Editing a minibinder against an AlpA family transcriptional regulator

The target is a bacterial AlpA family transcriptional regulator, possibly a single domain of it, and the binder is a 91-residue minibinder. All structures and binding effects here are model predictions, and experiments might show something different.

Target sequence: MNSEPWVTAEDVAQHLGVAKDTVYRWRERKALPAHRVGRLWKFQLSEVDDWVRSGGADEESTGPDKKEFSRR

Starting design: SPERFTILGEDAKKPKIEGDYFIYSVTVNGTTFTASIPINSDSTVVTQTGRVTYRREGETETKLYDYELTLYFDEDDENKFFFEIILTEVN

Backbone model:
Amino acid sequence: MNSEPWVTAEDVAQHLGVAKDTVYRWRERKALPAHRVGRLWKFQLSEVDDWVRSGGADEESTGPDKKEFSRR
Amino acid sequence: SPERFTILGEDAKKPKIEGDYFIYSVTVNGTTFTASIPINSDSTVVTQTGRVTYRREGETETKLYDYELTLYFDEDDENKFFFEIILTEVN
């Protein structure tokens, strides 16, 4: 196998066991590897896995953040 | 020290059009936050800063906050977006 499929944010969410909105935020806030194709973002799971292994998904804090969730 | 917290959520509504901009509104606990993006933008995210009075759930008084609203547009549902609002109390 010499080519890796391009996957979507939904596929990354399922792969990592997180919500899709987390993938969007990690792309923007934590440099989760992504490649822009027009208006879409595409991913390679090997790059995502390497990013996880290097600590990319680790919680980073300059101070405590409190989170509240809107019910919609 | 000033209070700082984040509101996360999602919404599904069309933006209003004002001039050359799409205007998105997010309402949380009776407070409305807005963001604008040029109609011809190909951005998948928009960020807007501002200042708002806001009352946290469980509190009796509103307070003044600086905010940063970020919208993440869903690729699978053209009307859906996720939002992140960072609020920092103004002293």

The binder's first strand pairs with a strand near the target's C terminus, through backbone hydrogen bonds from T6 and L8 to target K66, E68 and S70. Binder V45, Y72 and F82 lie against the target helix running from K20 to R29, while binder E68, T70 and E84 gather around target R29. From the loops, binder D74 and D76 pair with target K20, binder T44 and E75 meet target W41, and binder D42 reaches target R36. Each step is compared with the parent sequence, the best design up to that point.

Step 1. Carrying L to P at position 8 and E to M at position 84, the binder is predicted to bind much worse than the parent sequence. Binder L8 packs against target R25 and F69 besides pairing through its backbone, and binder E84 forms a salt bridge with target R29. The variant cannot be placed reliably. Proline has no backbone NH and methionine no charge, so either edit could be responsible.

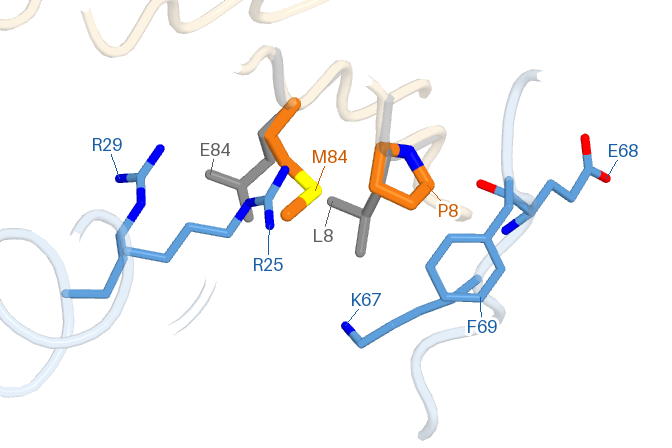
The edits L to P at position 8 and E to M at position 84, laid onto the earlier pose near target R25, R29, E68 and F69, with old side chains gray, new ones orange and target residues blue. The close-ups each come from a single predicted structure, whose polar contacts are dashed; the text goes by what most predictions agree on, which may be fewer bonds.

Step 2. The mutant with G to S at position 9 and D to Q at position 11 should bind the target less avidly than the parent sequence. Both sit in the first strand, where G9 only grazes target S70 and D11 has no lasting contact. The variant's position is uncertain, and such sparse contacts do not explain the loss.

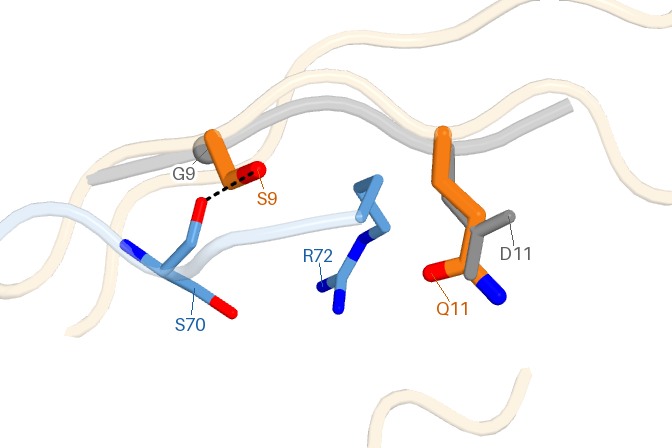
G to S at position 9 and D to Q at position 11, with target S70 and R72.

Step 3. Changing D to E at position 42 and D to I at position 76 is predicted to hurt binding badly, leaving no dependable binding mode. In the parent, these loop aspartates form salt bridges, D42 with target R36 and D76 with target K20. Glutamate keeps the charge but reaches farther. Isoleucine gives up the charge, which may cost more than it gains by easing repulsion from target E10.

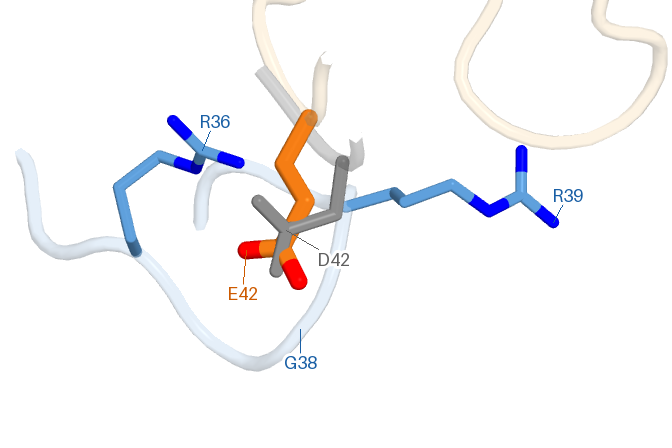
D to E at position 42, with target R36, G38 and R39.

Step 4. With I to L at position 7 and V to R at position 45, the modelled complex seems far more loosely bound. Binder I7 just brushes target E68 and S70, while V45, in the fifth strand, rests against target E28. Arginine might seem a natural partner for that glutamate, but no convincing pose emerges. Its length, or the proximity of target R29, could be the obstacle.

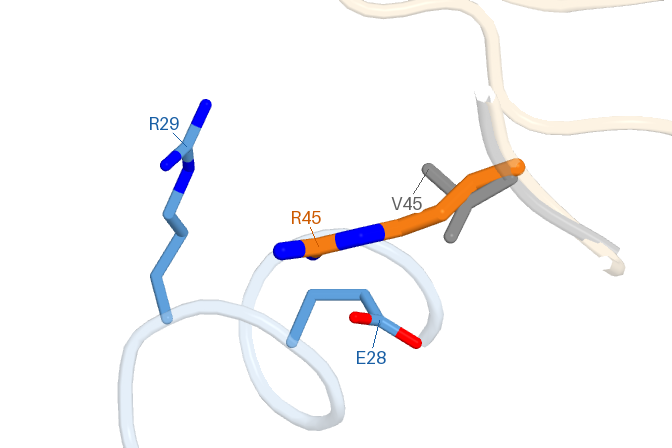
V to R at position 45, laid onto the earlier pose beside target E28 and R29.

Step 5. Carrying Y to H at position 72 and E to I at position 75, the binder is expected to bind much worse than the parent and has no settled placement. Binder Y72, in the sixth strand, covers target Y24, R25 and E28 and hydrogen-bonds to R29. Binder E75 packs on target L40 and hydrogen-bonds to Y24 and the backbone of W41. A smaller ring probably covers less of the helix, and isoleucine offers no side-chain hydrogen bond.

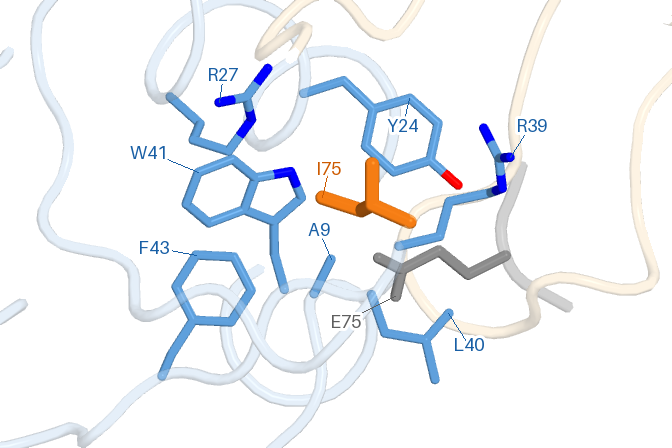
E to I at position 75, with target residues including Y24, L40 and W41.

Step 6. The mutant with R to F at position 4 and D to N at position 74 should bind the target about as the parent does. Position 4 goes from skimming target D65 and K66 to packing on T62 and K67. Asparagine at 74 only lightly touches target K20 and Y24, losing aspartate's salt bridge and hydrogen bond. Binder T6 gains packing on target F69, while L8 loses its backbone bond to target E68. Gains and losses may cancel, and the starting design remains the parent.

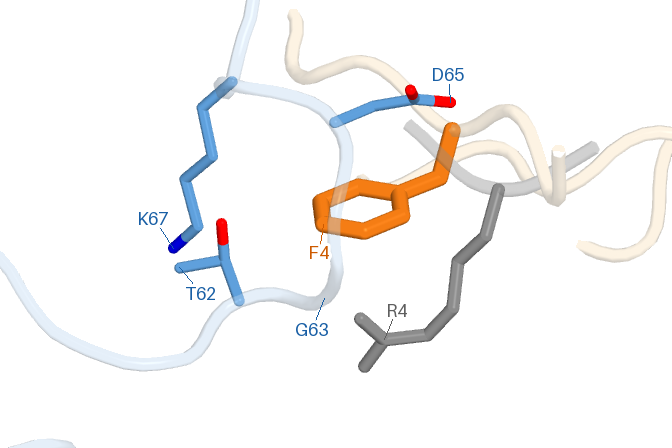
R to F at position 4, with target T62, G63, D65 and K67.

Step 7. Changing F to A at position 5 and T to P at position 62 is predicted to help binding greatly, and both edits are carried forward. Binder F5 packs on target K66 and E68, whereas alanine only grazes D65 and K66. Binder R56 now packs on target K66. Position 62 lies in a loop and has no steady target contact before or after. Proline may stiffen that loop, but the contacts do not clearly account for the gain, and neither edit can be credited alone.

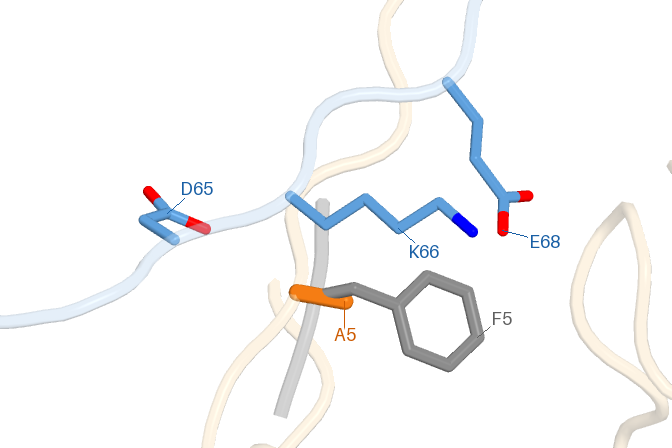
F to A at position 5, with target D65, K66 and E68.

Step 8. With A to L at position 5 and E to R at position 75, the predicted complex seems much more loosely bound than the new parent, and its arrangement is unresolved. Binder A5 contributes little direct contact, so suspicion falls mainly on the loss of E75. Arginine donates hydrogen bonds where glutamate accepts them, a likely mismatch for the bond to the backbone of target W41.

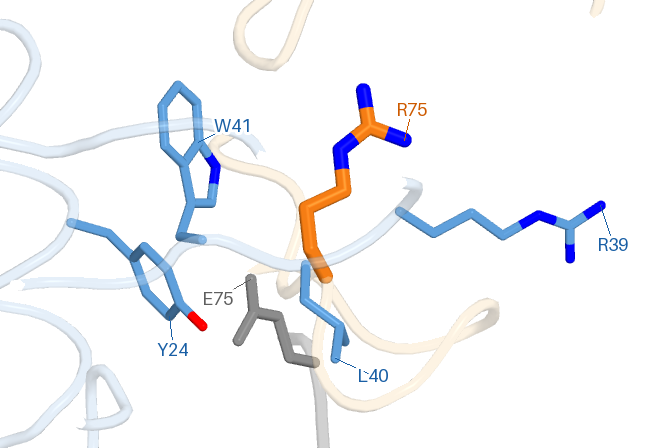
E to R at position 75, with target Y24, R39, L40 and W41.

Step 9. Carrying E to R at position 10 and D to T at position 74, the binder is computed to bind far worse than the parent. Binder E10, in the first strand, forms a salt bridge with target R71, and binder D74 engages target K20 and Y24. The variant finds no trustworthy pose. Since asparagine is tolerated at 74 in step 6, lost charge there seems an incomplete explanation. Threonine's branched shape or repulsion between the arginines may matter.

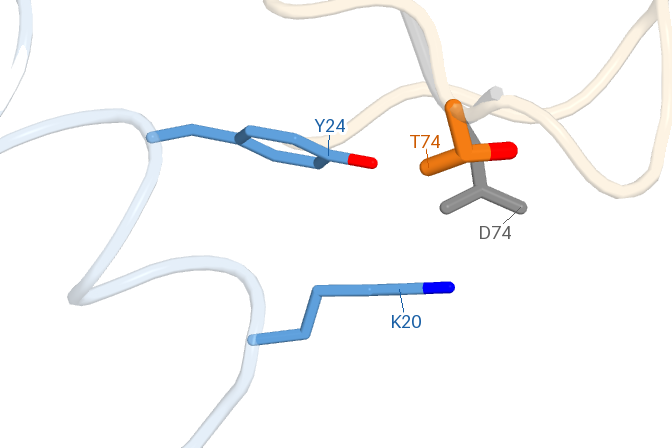
D to T at position 74, laid onto the earlier pose beside target K20 and Y24.

Step 10. The mutant with F to E at position 22 and I to T at position 37 should bind the target more avidly than the parent, and it becomes the parent sequence. These positions, in the third and fourth strands, make no steady target contact in either form. Binder D74 even loses its hydrogen bond to target Y24, and binder F83 its packing on target S70. The contacts do not explain the improvement, which may come from how the more polar residues affect the binder's own fold.

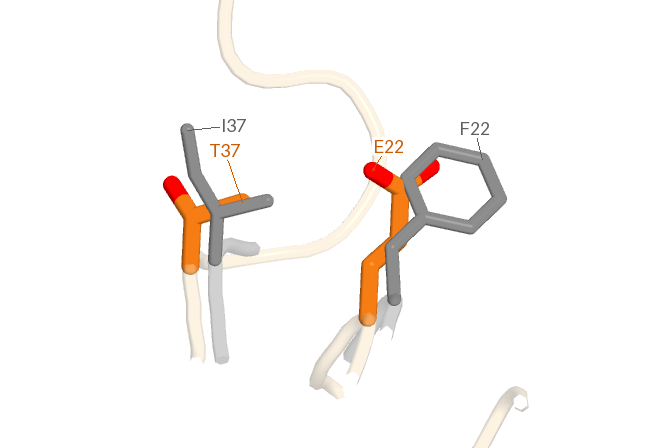
F to E at position 22 and I to T at position 37, with no target residue close enough to be drawn.

Step 11. Changing A to W at position 5 and F to W at position 82 is predicted to hurt binding. Tryptophan at 5 loses alanine's faint touch on target K66. At 82, in the seventh strand, tryptophan packs on target K20, D21 and Y24, just as phenylalanine does. The added bulk finds no new partners and may simply fit less comfortably.

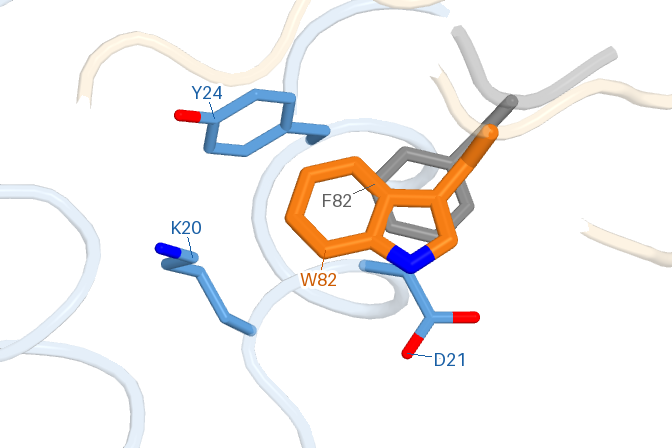
F to W at position 82, with target K20, D21 and Y24.

Step 12. With E to K at position 3 and Y to H at position 54, the modelled complex seems about as tightly bound, so the parent is kept. Binder E3 packs and forms a salt bridge with target K66, and binder Y54 hydrogen-bonds to target E68. Neither replacement holds a contact, although binder F83 returns to target S70. These polar links along the paired strand appear dispensable.

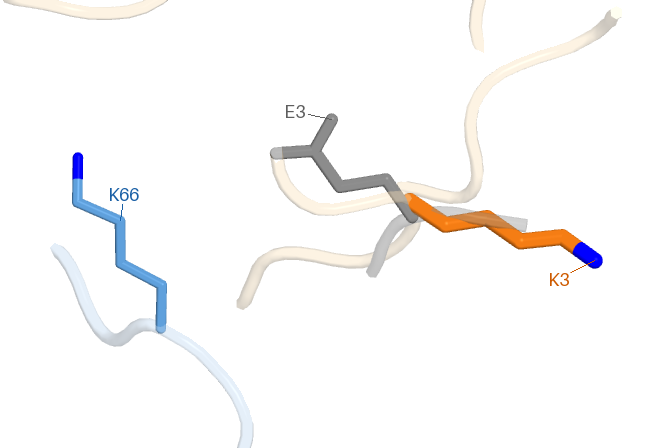
E to K at position 3, with target K66.

Step 13. Carrying V to L at position 45 and Y to V at position 72, the binder is predicted to bind much worse than the parent and cannot be positioned with confidence. The parent's V45 and Y72 both pack on target E28, with the tyrosine also spanning Y24 and R25. Valine at 72 is probably too short to cover that surface, and a longer leucine at 45 does not appear to compensate.

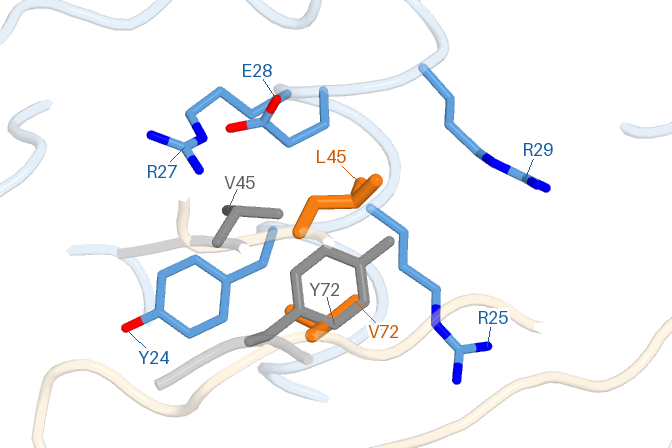
Y to V at position 72 and V to L at position 45, with target Y24, R25, R27, E28 and R29.

Step 14. The mutant with L to A at position 8 and E to A at position 68 should bind the target less avidly than the parent. Binder L8 packs on target R25 and F69 and bonds to the backbone of S70, whereas alanine scarcely reaches F69 and S70. Binder position 68, in the sixth strand, loses its salt bridge to target R29. Binder D74 regains its hydrogen bond to target Y24, apparently too little to repay the lost packing and charge pairing.

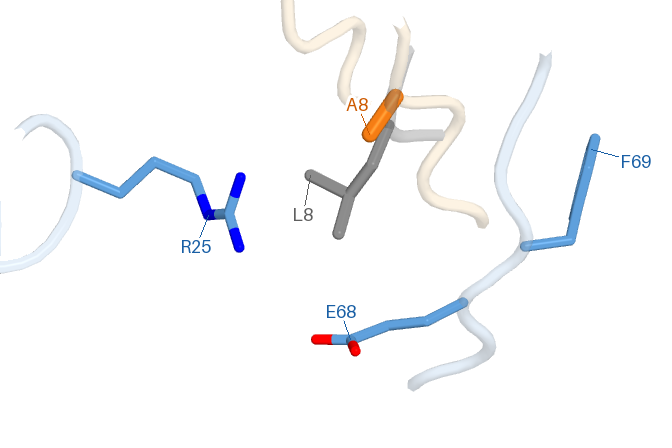
L to A at position 8, with target R25, E68 and F69.

Step 15. Changing A to F at position 5 and V to A at position 52 is predicted to be roughly neutral for binding, and neither edit is kept. The restored phenylalanine packs on target E68, while position 52 stays clear of the target. Its return at no evident cost suggests that the gain in step 7 may owe more to P62, although the surrounding sequence now differs.

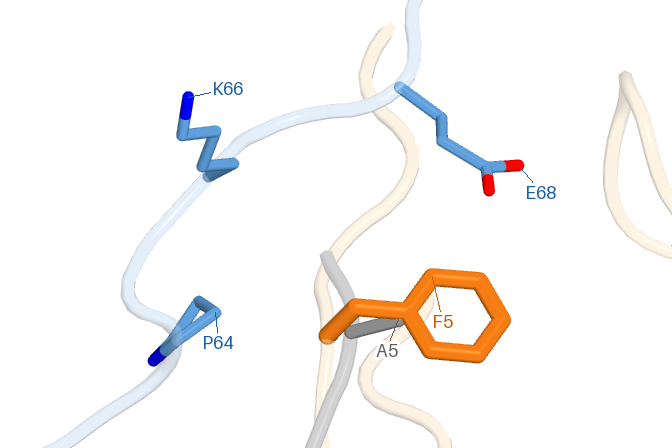
A to F at position 5, with target P64, K66 and E68.

Step 16. With I to H at position 7 and D to W at position 74, the computed complex seems far more loosely bound, with no reliable geometry. Binder I7 makes only glancing contact with the target, and D74 pairs with target K20. Tryptophan may crowd a loop site that accepts the much smaller asparagine, though histidine could also unsettle the first strand.

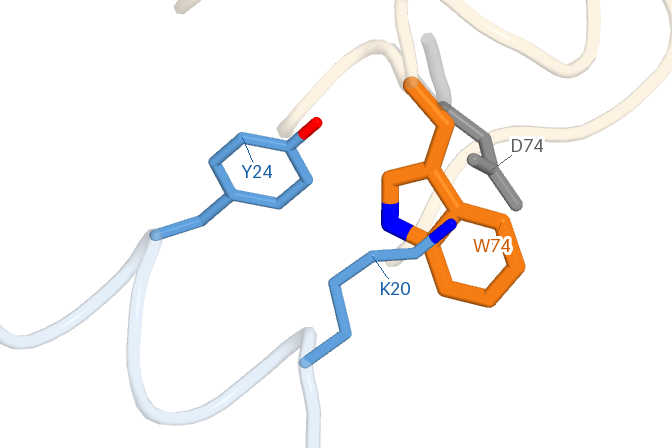
D to W at position 74, with target K20 and Y24.

Step 17. Carrying E to L at position 75 and E to D at position 84, the binder is expected to bind much worse than the parent. Leucine keeps the backbone hydrogen bond to target Y24 and packs on L40 and W41, but loses glutamate's bond to the W41 backbone. Aspartate at 84 keeps the salt bridge to target R29 and trades packing on R25 for a salt bridge. Binder L8 also stops packing on R25, while Y72 and D74 gain hydrogen bonds to target R29 and Y24. The lost W41 bond is a plausible cause, consistent with steps 5 and 8.

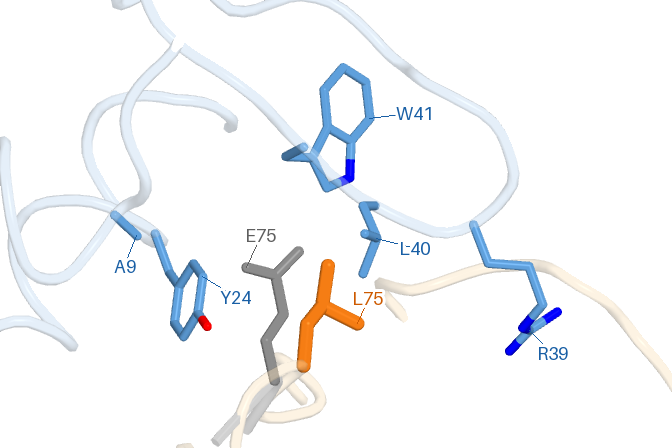
E to L at position 75, with target residues including Y24, L40 and W41.

Step 18. The mutant with R to E at position 4 and A to F at position 5 should bind the target much as the parent does, and it is not carried forward. The original residues only skim the target around D65 and K66, and their replacements make no steady contact. Binder T44 also loses its packing on target W41. This end of the first strand again seems tolerant.

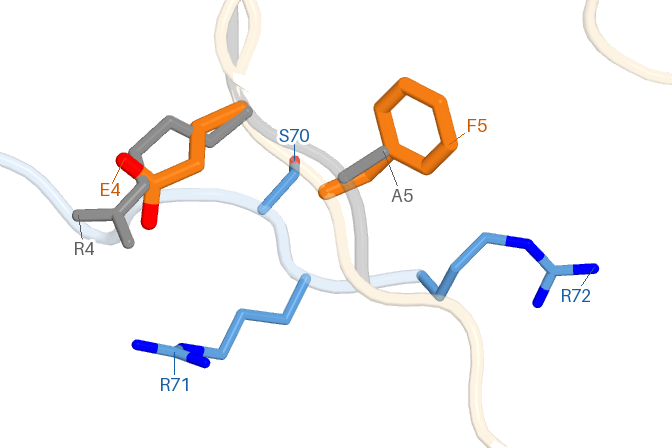
R to E at position 4 and A to F at position 5, with the old binder laid onto the new pose and target S70, R71 and R72 drawn.

The best design is the one from step 10, with A5, E22, T37 and P62 in place of the starting residues. It is predicted to bind far better than the starting design, with a confidently modelled interface.

Final design: SPERATILGEDAKKPKIEGDYEIYSVTVNGTTFTASTPINSDSTVVTQTGRVTYRREGETEPKLYDYELTLYFDEDDENKFFFEIILTEVN

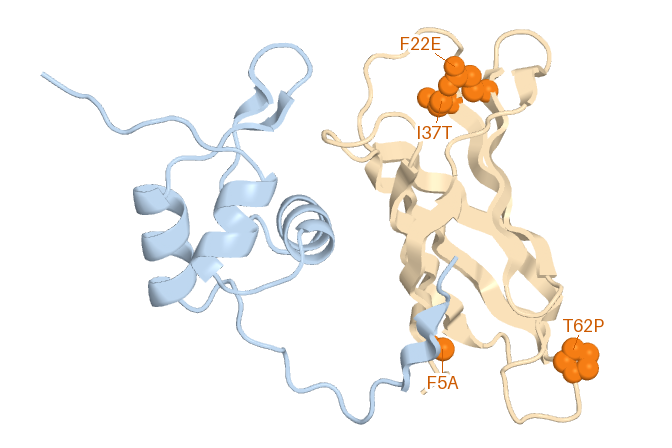
The whole final complex, with the target pale blue, the binder pale orange and side chains that differ from the start shown as orange spheres.

The predictions favor a binder that pairs its first strand with the target and covers the K20 to R29 helix with well-fitted nonpolar side chains: leucine at 8, valine at 45, tyrosine at 72 and phenylalanine at 82. Around that patch they favor acids facing the target's basic residues, with glutamates at binder positions 68 and 84 for target R29, aspartates at 74 and 76 for K20, and aspartate at 42 near R36. Asparagine appears acceptable at 74. Glutamate at 75, bonded to the backbone of target W41, belongs in the same set, as every variant replacing it is predicted to bind much worse.

Because the edits come in pairs, these individual preferences are inferences. The predictions argue against proline or alanine at binder position 8, smaller residues at 72, longer ones at 45, threonine or tryptophan at 74, and hydrophobic or basic residues at 75. Positions 3, 4, 5 and 54 allow some freedom. The predicted gains come from edits that leave the central interface residues intact and themselves make little or no contact with the target.